Q: What is the starting design, and how does it sit? I have an antibody Fv and its target, a CBS domain-containing protein from Haloarculaceae.

Target: MTETAVEEIMTTPVLTVAPDETLSDAAWAMRDTAIKSVAVIDADCEPVGILTSTDFVQLAADDVDPSETTVEERMTTTVETIGPDATVSEAATYLLDSGFNHIPVVDGDVVGILTTTDILRHTASTAPA

Starting Fv: VH: EVQLVESGGGLVQPGRSLRLSCTASGFSVKNHWMDWVRQAPGKGLEWVAEIQSIYYGSHTEYAESVKGRFTISRDDSKSIVYLQMNSLRTEDTALYYCTRILPLISLRRLIYFMPVWGKGTTVTVSS VL: DIQMTQSPSSVSASVGDRVTITCRASQSVSYRLNWYQQKPGKAPKLLIYKASSLFSGVPSRFSGSGSGTDFTLTISSLQPEDFASYFCQQTYSLPWTFGGGTKVEME

Backbone model:
């Protein structure tokens, strides 16, 4: 019974950003790198939130000016992280219990983001037809 | 707790080789950008080499003064970063630090800073 | 390579003094400038990144300012533990380069 580790299926690479950076600057970096998720880190380099390309859809619906709005104003705040060697089952349990769709993966610093989509993709690839 | 501990320094004659080791605890070196920075006695800091995390392709970069002579590498299973130093010169004499570098978005670009440093290991190249 | 020039090379100061250290880049590095503190026999310690952002655990008496080519580190009221050397670093482009350092010592 081999359990899959979070690092095997998590979203990588991940960009990091300070909370006071503008949404516009984050969007530009995400576009230029084709990276869809950004971890927001504080001055200790600890994750405090997550911002995804999907969040920008909500910003457009709200008529938010991304050049005048900071990442911390619109990020999903996080209170938990998970290690890269944690099991997918542990991560799935956390996401189900919390209702969050993402969790930062930390190995000293943020090294990836595990998403519910990552888990679903993994489950689909290993499930019987 | 995150720590970096360098070893392998010593006294060596010009033209000889040394291999420095940087052992990480509290994290896996393969997951991070890792750099070597040196400091000659009574002098400032000089960046030497960098190896990117596996997520960025493990690419390496070198200062021009060491290119062709030094090789940065890592052993992922042991969480150790190496600096192989060949054809050593007296101007390579320095305290060598291992560092973990962090990229961050700023003004639509990446910036880099070094929040974690080891204690350093001394290399003396002298006849 | 981008040259980083610090001044002064040393400062003699007393506890309570305001200390100002400057760093000049040979070309614009935008805000990609870090400051480190180094005490004798110890590794450098990050103080400020992104020109003016205080790293966690760094006392508020430290502040950084500037952009482009001219940067300043200020200690508003020097404390006994602040006697150390201070280095700037640009991370605009490889090779990452450091200033020559400024030693702050007891008068």

A: Heavy CDR3 lies along the target's Leu15 to Val17 strand and reaches the helix bearing Asp25 and Trp28. Heavy CDR1 meets the target's acidic loop from Asp107 to Asp109, while light CDR2 touches target Asp20, Glu21 and Ala43 to Cys45. Numbering is sequential along each chain, and antibody residues are marked heavy or light. Every structure here, and every gain, loss or tie, is a computed estimate rather than a measurement.

Q: What does heavy Arg108Trp do?

A: The arginine forms a salt bridge with target Asp25, hydrogen-bonds to Ser24 and rests against Trp28. With tryptophan, predicted affinity falls sharply. No reliable pose emerges, but lost charge pairing and added bulk are plausible causes.

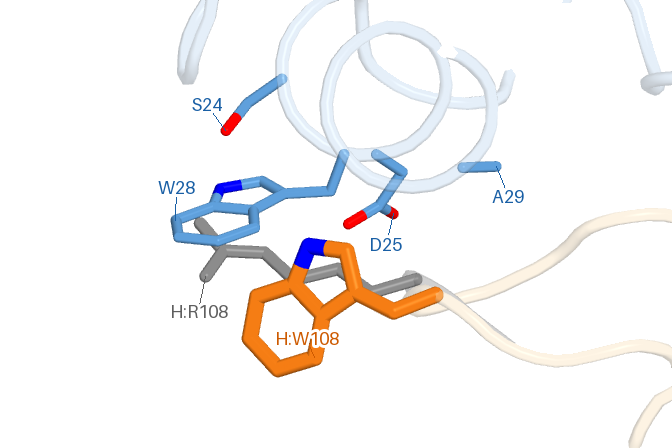
Heavy Arg108Trp, with the old side chain gray, the new one orange, and target Ser24, Asp25, Trp28 and Ala29 blue. These views use one predicted model apiece and draw its polar contacts as dashes; the text follows the consensus of the predictions, so the two can differ.

Q: And heavy His32Tyr?

A: The histidine hydrogen-bonds to the backbone and side chain of target Asp107 and touches Asp109. The modelled interaction gets much weaker, and the antibody cannot be placed with confidence. The larger ring may not fit against this loop.

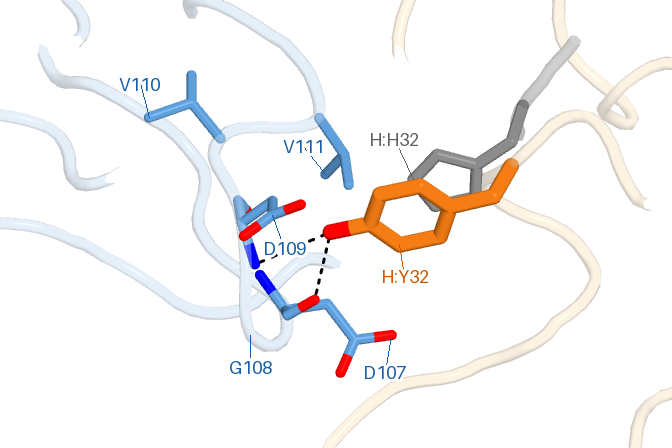
Heavy His32Tyr beside target Asp107 through Val111.

Q: What about heavy Ser28Asp?

A: The serine's backbone hydrogen-bonds to target Asp107. Predicted affinity falls. The new geometry is uncertain, though a carboxylate so near Asp107 would probably be repelled.

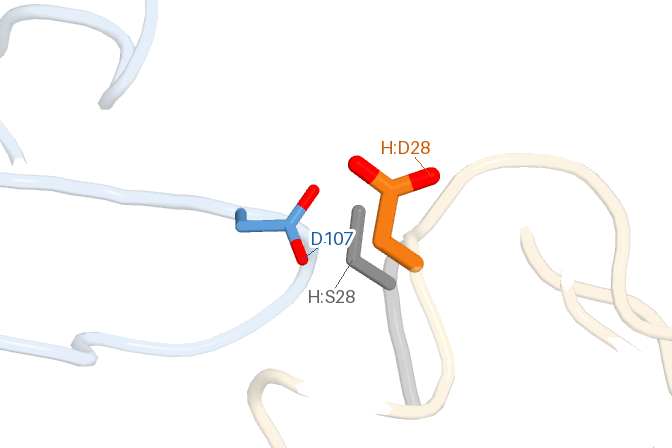
Heavy Ser28Asp with target Asp107.

Q: The next step pairs heavy Leu104Pro with light Ser56Glu. How does it fare?

A: The leucine nestles against target Thr16, Val17 and Ile41, and the serine hydrogen-bonds to target Ala43 and Asp44. Together the changes leave the modelled interaction far weaker, with no dependable structure. Proline could distort the loop, and glutamate could repel target Asp44, but the effects cannot be separated.

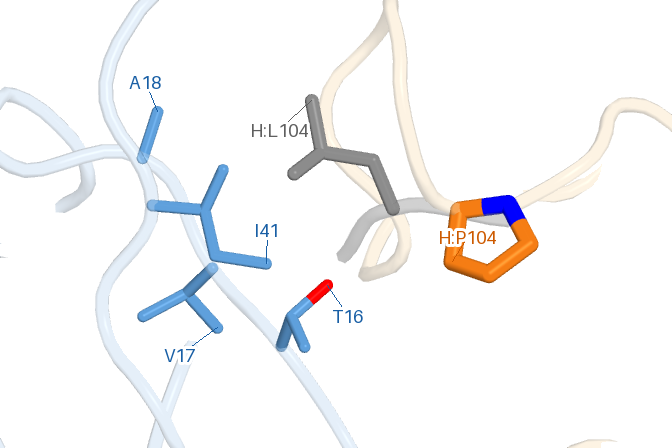
Heavy Leu104Pro with target Thr16, Val17, Ala18 and Ile41.

Q: What happens with heavy Arg108Phe?

A: The start is still the running best, so this again removes the arginine that meets target Ser24, Asp25 and Trp28. Predicted affinity falls, and the pose is unresolved. As with tryptophan, an aromatic ring apparently cannot replace a positive charge beside Asp25.

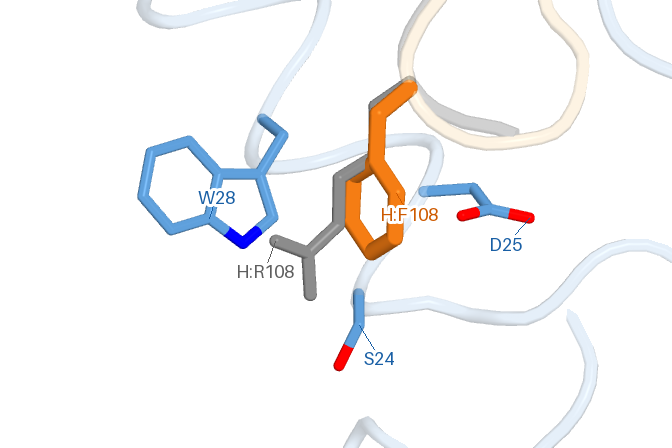
Heavy Arg108Phe with target Ser24, Asp25 and Trp28.

Q: And heavy Asn31His?

A: This CDR1 asparagine hydrogen-bonds to target Asp107 and touches Val111. The modelled interaction gets stronger, making this the running best. Histidine keeps those contacts, adds a hydrogen bond to target Glu7 and leans on Pro84. Its ring probably helps by spanning the acidic groups while offering more surface for packing.

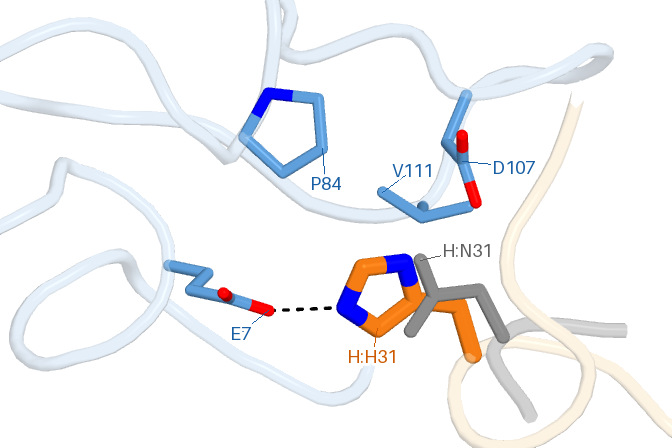
Heavy Asn31His among target Glu7, Pro84, Asp107 and Val111.

Q: What comes of adding heavy Gly57Asp and heavy Pro103Gln?

A: The glycine, in CDR2, has no lasting contact with the target. The proline, in CDR3, hydrogen-bonds through its backbone to target Thr16. Predicted affinity rises, and both changes are carried forward. The aspartate finds no steady partner either, glutamine keeps the backbone bond, and heavy Phe113 loses contact with target Cys45. These contacts do not explain the gain, and neither change can be credited alone.

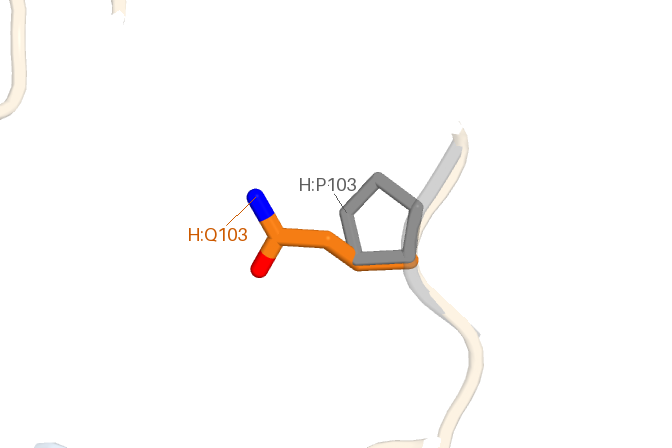
Heavy Pro103Gln, with no target residue near enough to draw.

Q: How about heavy Ser28Gly with heavy Arg108Gln?

A: In the running best, the serine's backbone bonds to target Asp107, and the arginine pairs with target Asp25 and lies against Trp28. The modelled interaction gets weaker. Glycine preserves the backbone bond, and glutamine still touches Asp25 and Trp28, but without the salt bridge. Elsewhere, hydrogen bonds from heavy His31 to target Asp107 and from heavy Leu107 to target Glu21 disappear, while heavy Ser106 gains one to Glu21 and heavy Ile105 settles against target Thr16. Lost charge would fit all the replacements of heavy Arg108, though a more flexible CDR1 may contribute here.

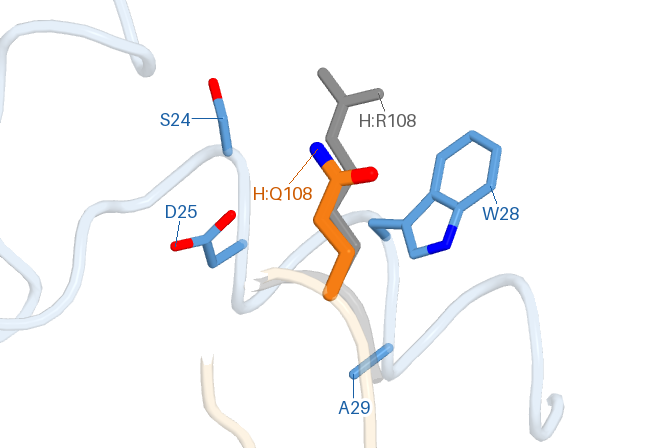
Heavy Arg108Gln with target Ser24, Asp25, Trp28 and Ala29.

Q: What does heavy Tyr55Phe do?

A: This CDR2 tyrosine lies over target Met10, Thr12 and Pro13. Predicted affinity is about the same, so the running best keeps tyrosine. Phenylalanine covers the same residues, suggesting that the hydroxyl matters little. Heavy His32 loses its bond to the side chain of target Asp107, at no evident net cost.

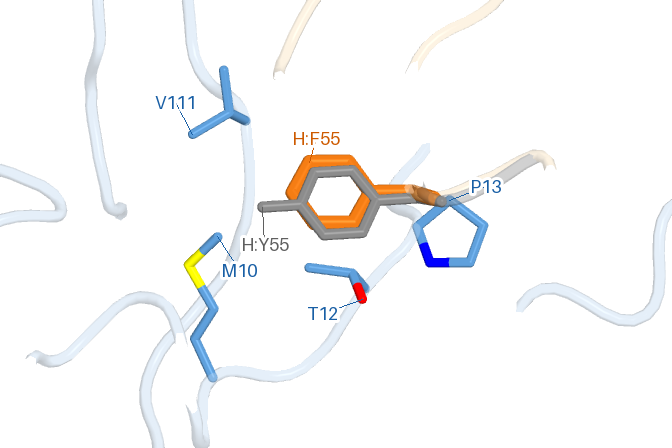
Heavy Tyr55Phe with target Met10, Thr12, Pro13 and Val111.

Q: And the opposite swap in CDR1, heavy Phe27Tyr?

A: The phenylalanine rests against target Asp107. Adding the hydroxyl makes the modelled interaction weaker. Tyrosine touches the same residue, so the contacts offer no explanation.

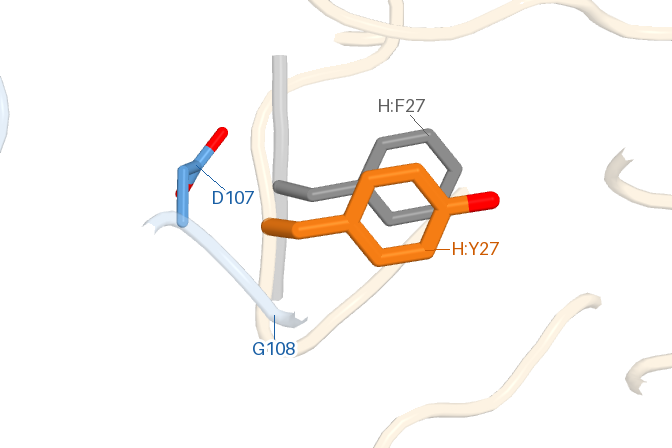
Heavy Phe27Tyr beside target Asp107 and Gly108.

Q: What about heavy Leu104His?

A: This is the leucine against target Thr16, Val17 and Ile41, now changed alone. Predicted affinity falls steeply. Yet histidine keeps those neighbours, reaches target Ala18, and hydrogen-bonds to Thr16 and the Ala18 backbone, while heavy Ile105 loses touch with target Ala26. A largely nonpolar patch probably suits leucine better: new hydrogen bonds need not repay the cost of stripping water from a polar ring.

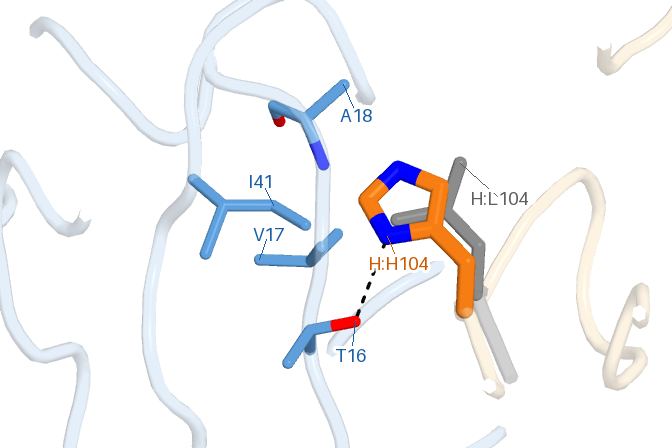
Heavy Leu104His with target Thr16, Val17, Ala18 and Ile41.

Q: How does heavy Pro115Lys fare?

A: The proline, near the end of CDR3, makes no persistent contact with the target. With lysine the modelled interaction gets stronger, and the change joins the running best. The long side chain reaches target Cys45 and forms a salt bridge with Asp109, which heavy Arg100 also engages. Extra positive charge at this acidic loop likely explains the gain, even though heavy His32 gives up its bond to the side chain of target Asp107.

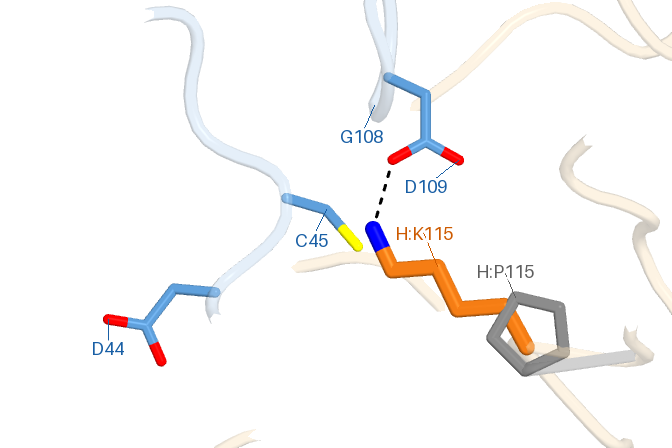
Heavy Pro115Lys with target Asp44, Cys45, Gly108 and Asp109.

Q: And light Leu94Tyr?

A: This light CDR3 leucine has no stable partner on the target. Predicted affinity holds about level, and the change is not kept. Tyrosine finds no partner either, which is presumably why it matters so little.

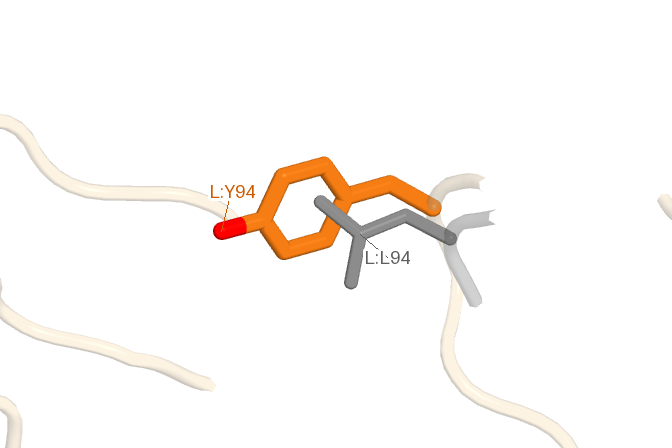
Light Leu94Tyr, with no target residue close enough to show.

Q: What does heavy His32Tyr do in the present running best?

A: Here the histidine holds only its hydrogen bond to the backbone of target Asp107. Once more the modelled interaction gets far weaker, with no trustworthy pose. The repeat suggests that histidine's size or that backbone bond matters more than the contacts it has already shed.

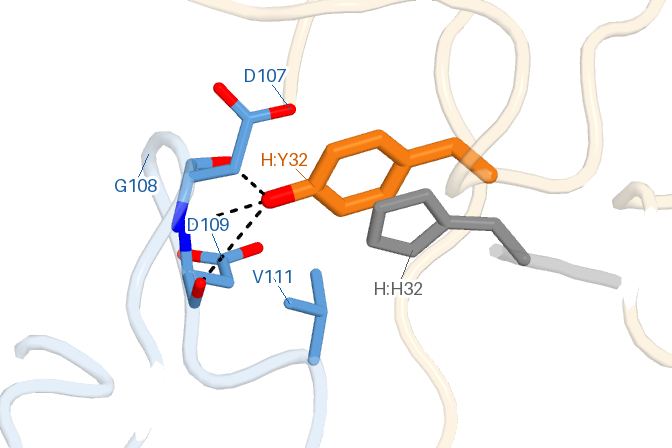
Heavy His32Tyr with target Asp107, Gly108, Asp109 and Val111.

Q: Which design is best overall?

A: The one carrying heavy Asn31His, Gly57Asp, Pro103Gln and Pro115Lys, with the light chain unchanged. Its modelled interaction is far stronger than that of the start, and its interface is predicted with confidence.

Final Fv: VH: EVQLVESGGGLVQPGRSLRLSCTASGFSVKHHWMDWVRQAPGKGLEWVAEIQSIYYDSHTEYAESVKGRFTISRDDSKSIVYLQMNSLRTEDTALYYCTRILQLISLRRLIYFMKVWGKGTTVTVSS VL: DIQMTQSPSSVSASVGDRVTITCRASQSVSYRLNWYQQKPGKAPKLLIYKASSLFSGVPSRFSGSGSGTDFTLTISSLQPEDFASYFCQQTYSLPWTFGGGTKVEME

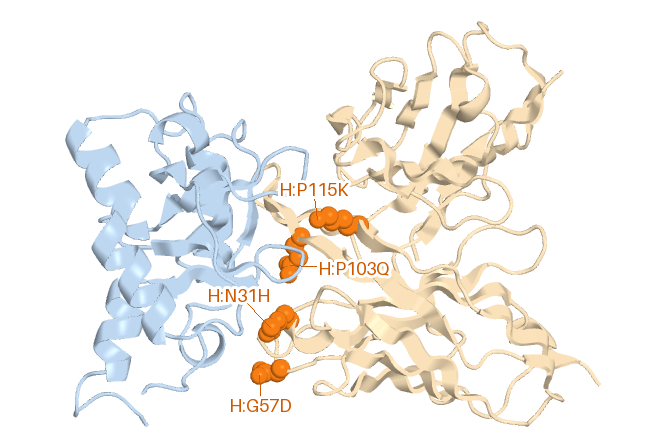
The whole final complex, with the target pale blue, the binder pale orange and the side chains that differ from the start as orange spheres.

Q: So what does this target want from a binder?

A: The predictions favor a nonpolar centre flanked by partners for the target's acidic residues. In the centre, heavy Leu104 and Ile105 supply aliphatic side chains around target Val17, while the CDR3 backbone hydrogen-bonds to target Thr16. Heavy position 55 covers target Met10, Thr12 and Pro13 about equally well with tyrosine or phenylalanine.

Around that centre, they favor positive charge: heavy Arg108 at target Asp25, and heavy Lys115 at target Asp109. Heavy Lys30, heavy Arg100 and light Lys50 also form salt bridges, though no step tests them. Near target Asp107, the preferred residues are histidine at heavy 31 and 32 and phenylalanine at heavy 27.

The predictions argue against uncharged replacements at heavy 108, aspartate at heavy 28, tyrosine at heavy 27 or 32, and histidine, possibly also proline, at heavy 104. Extra hydrogen bonds alone do not ensure higher predicted affinity; the side chain also has to suit the surface it covers.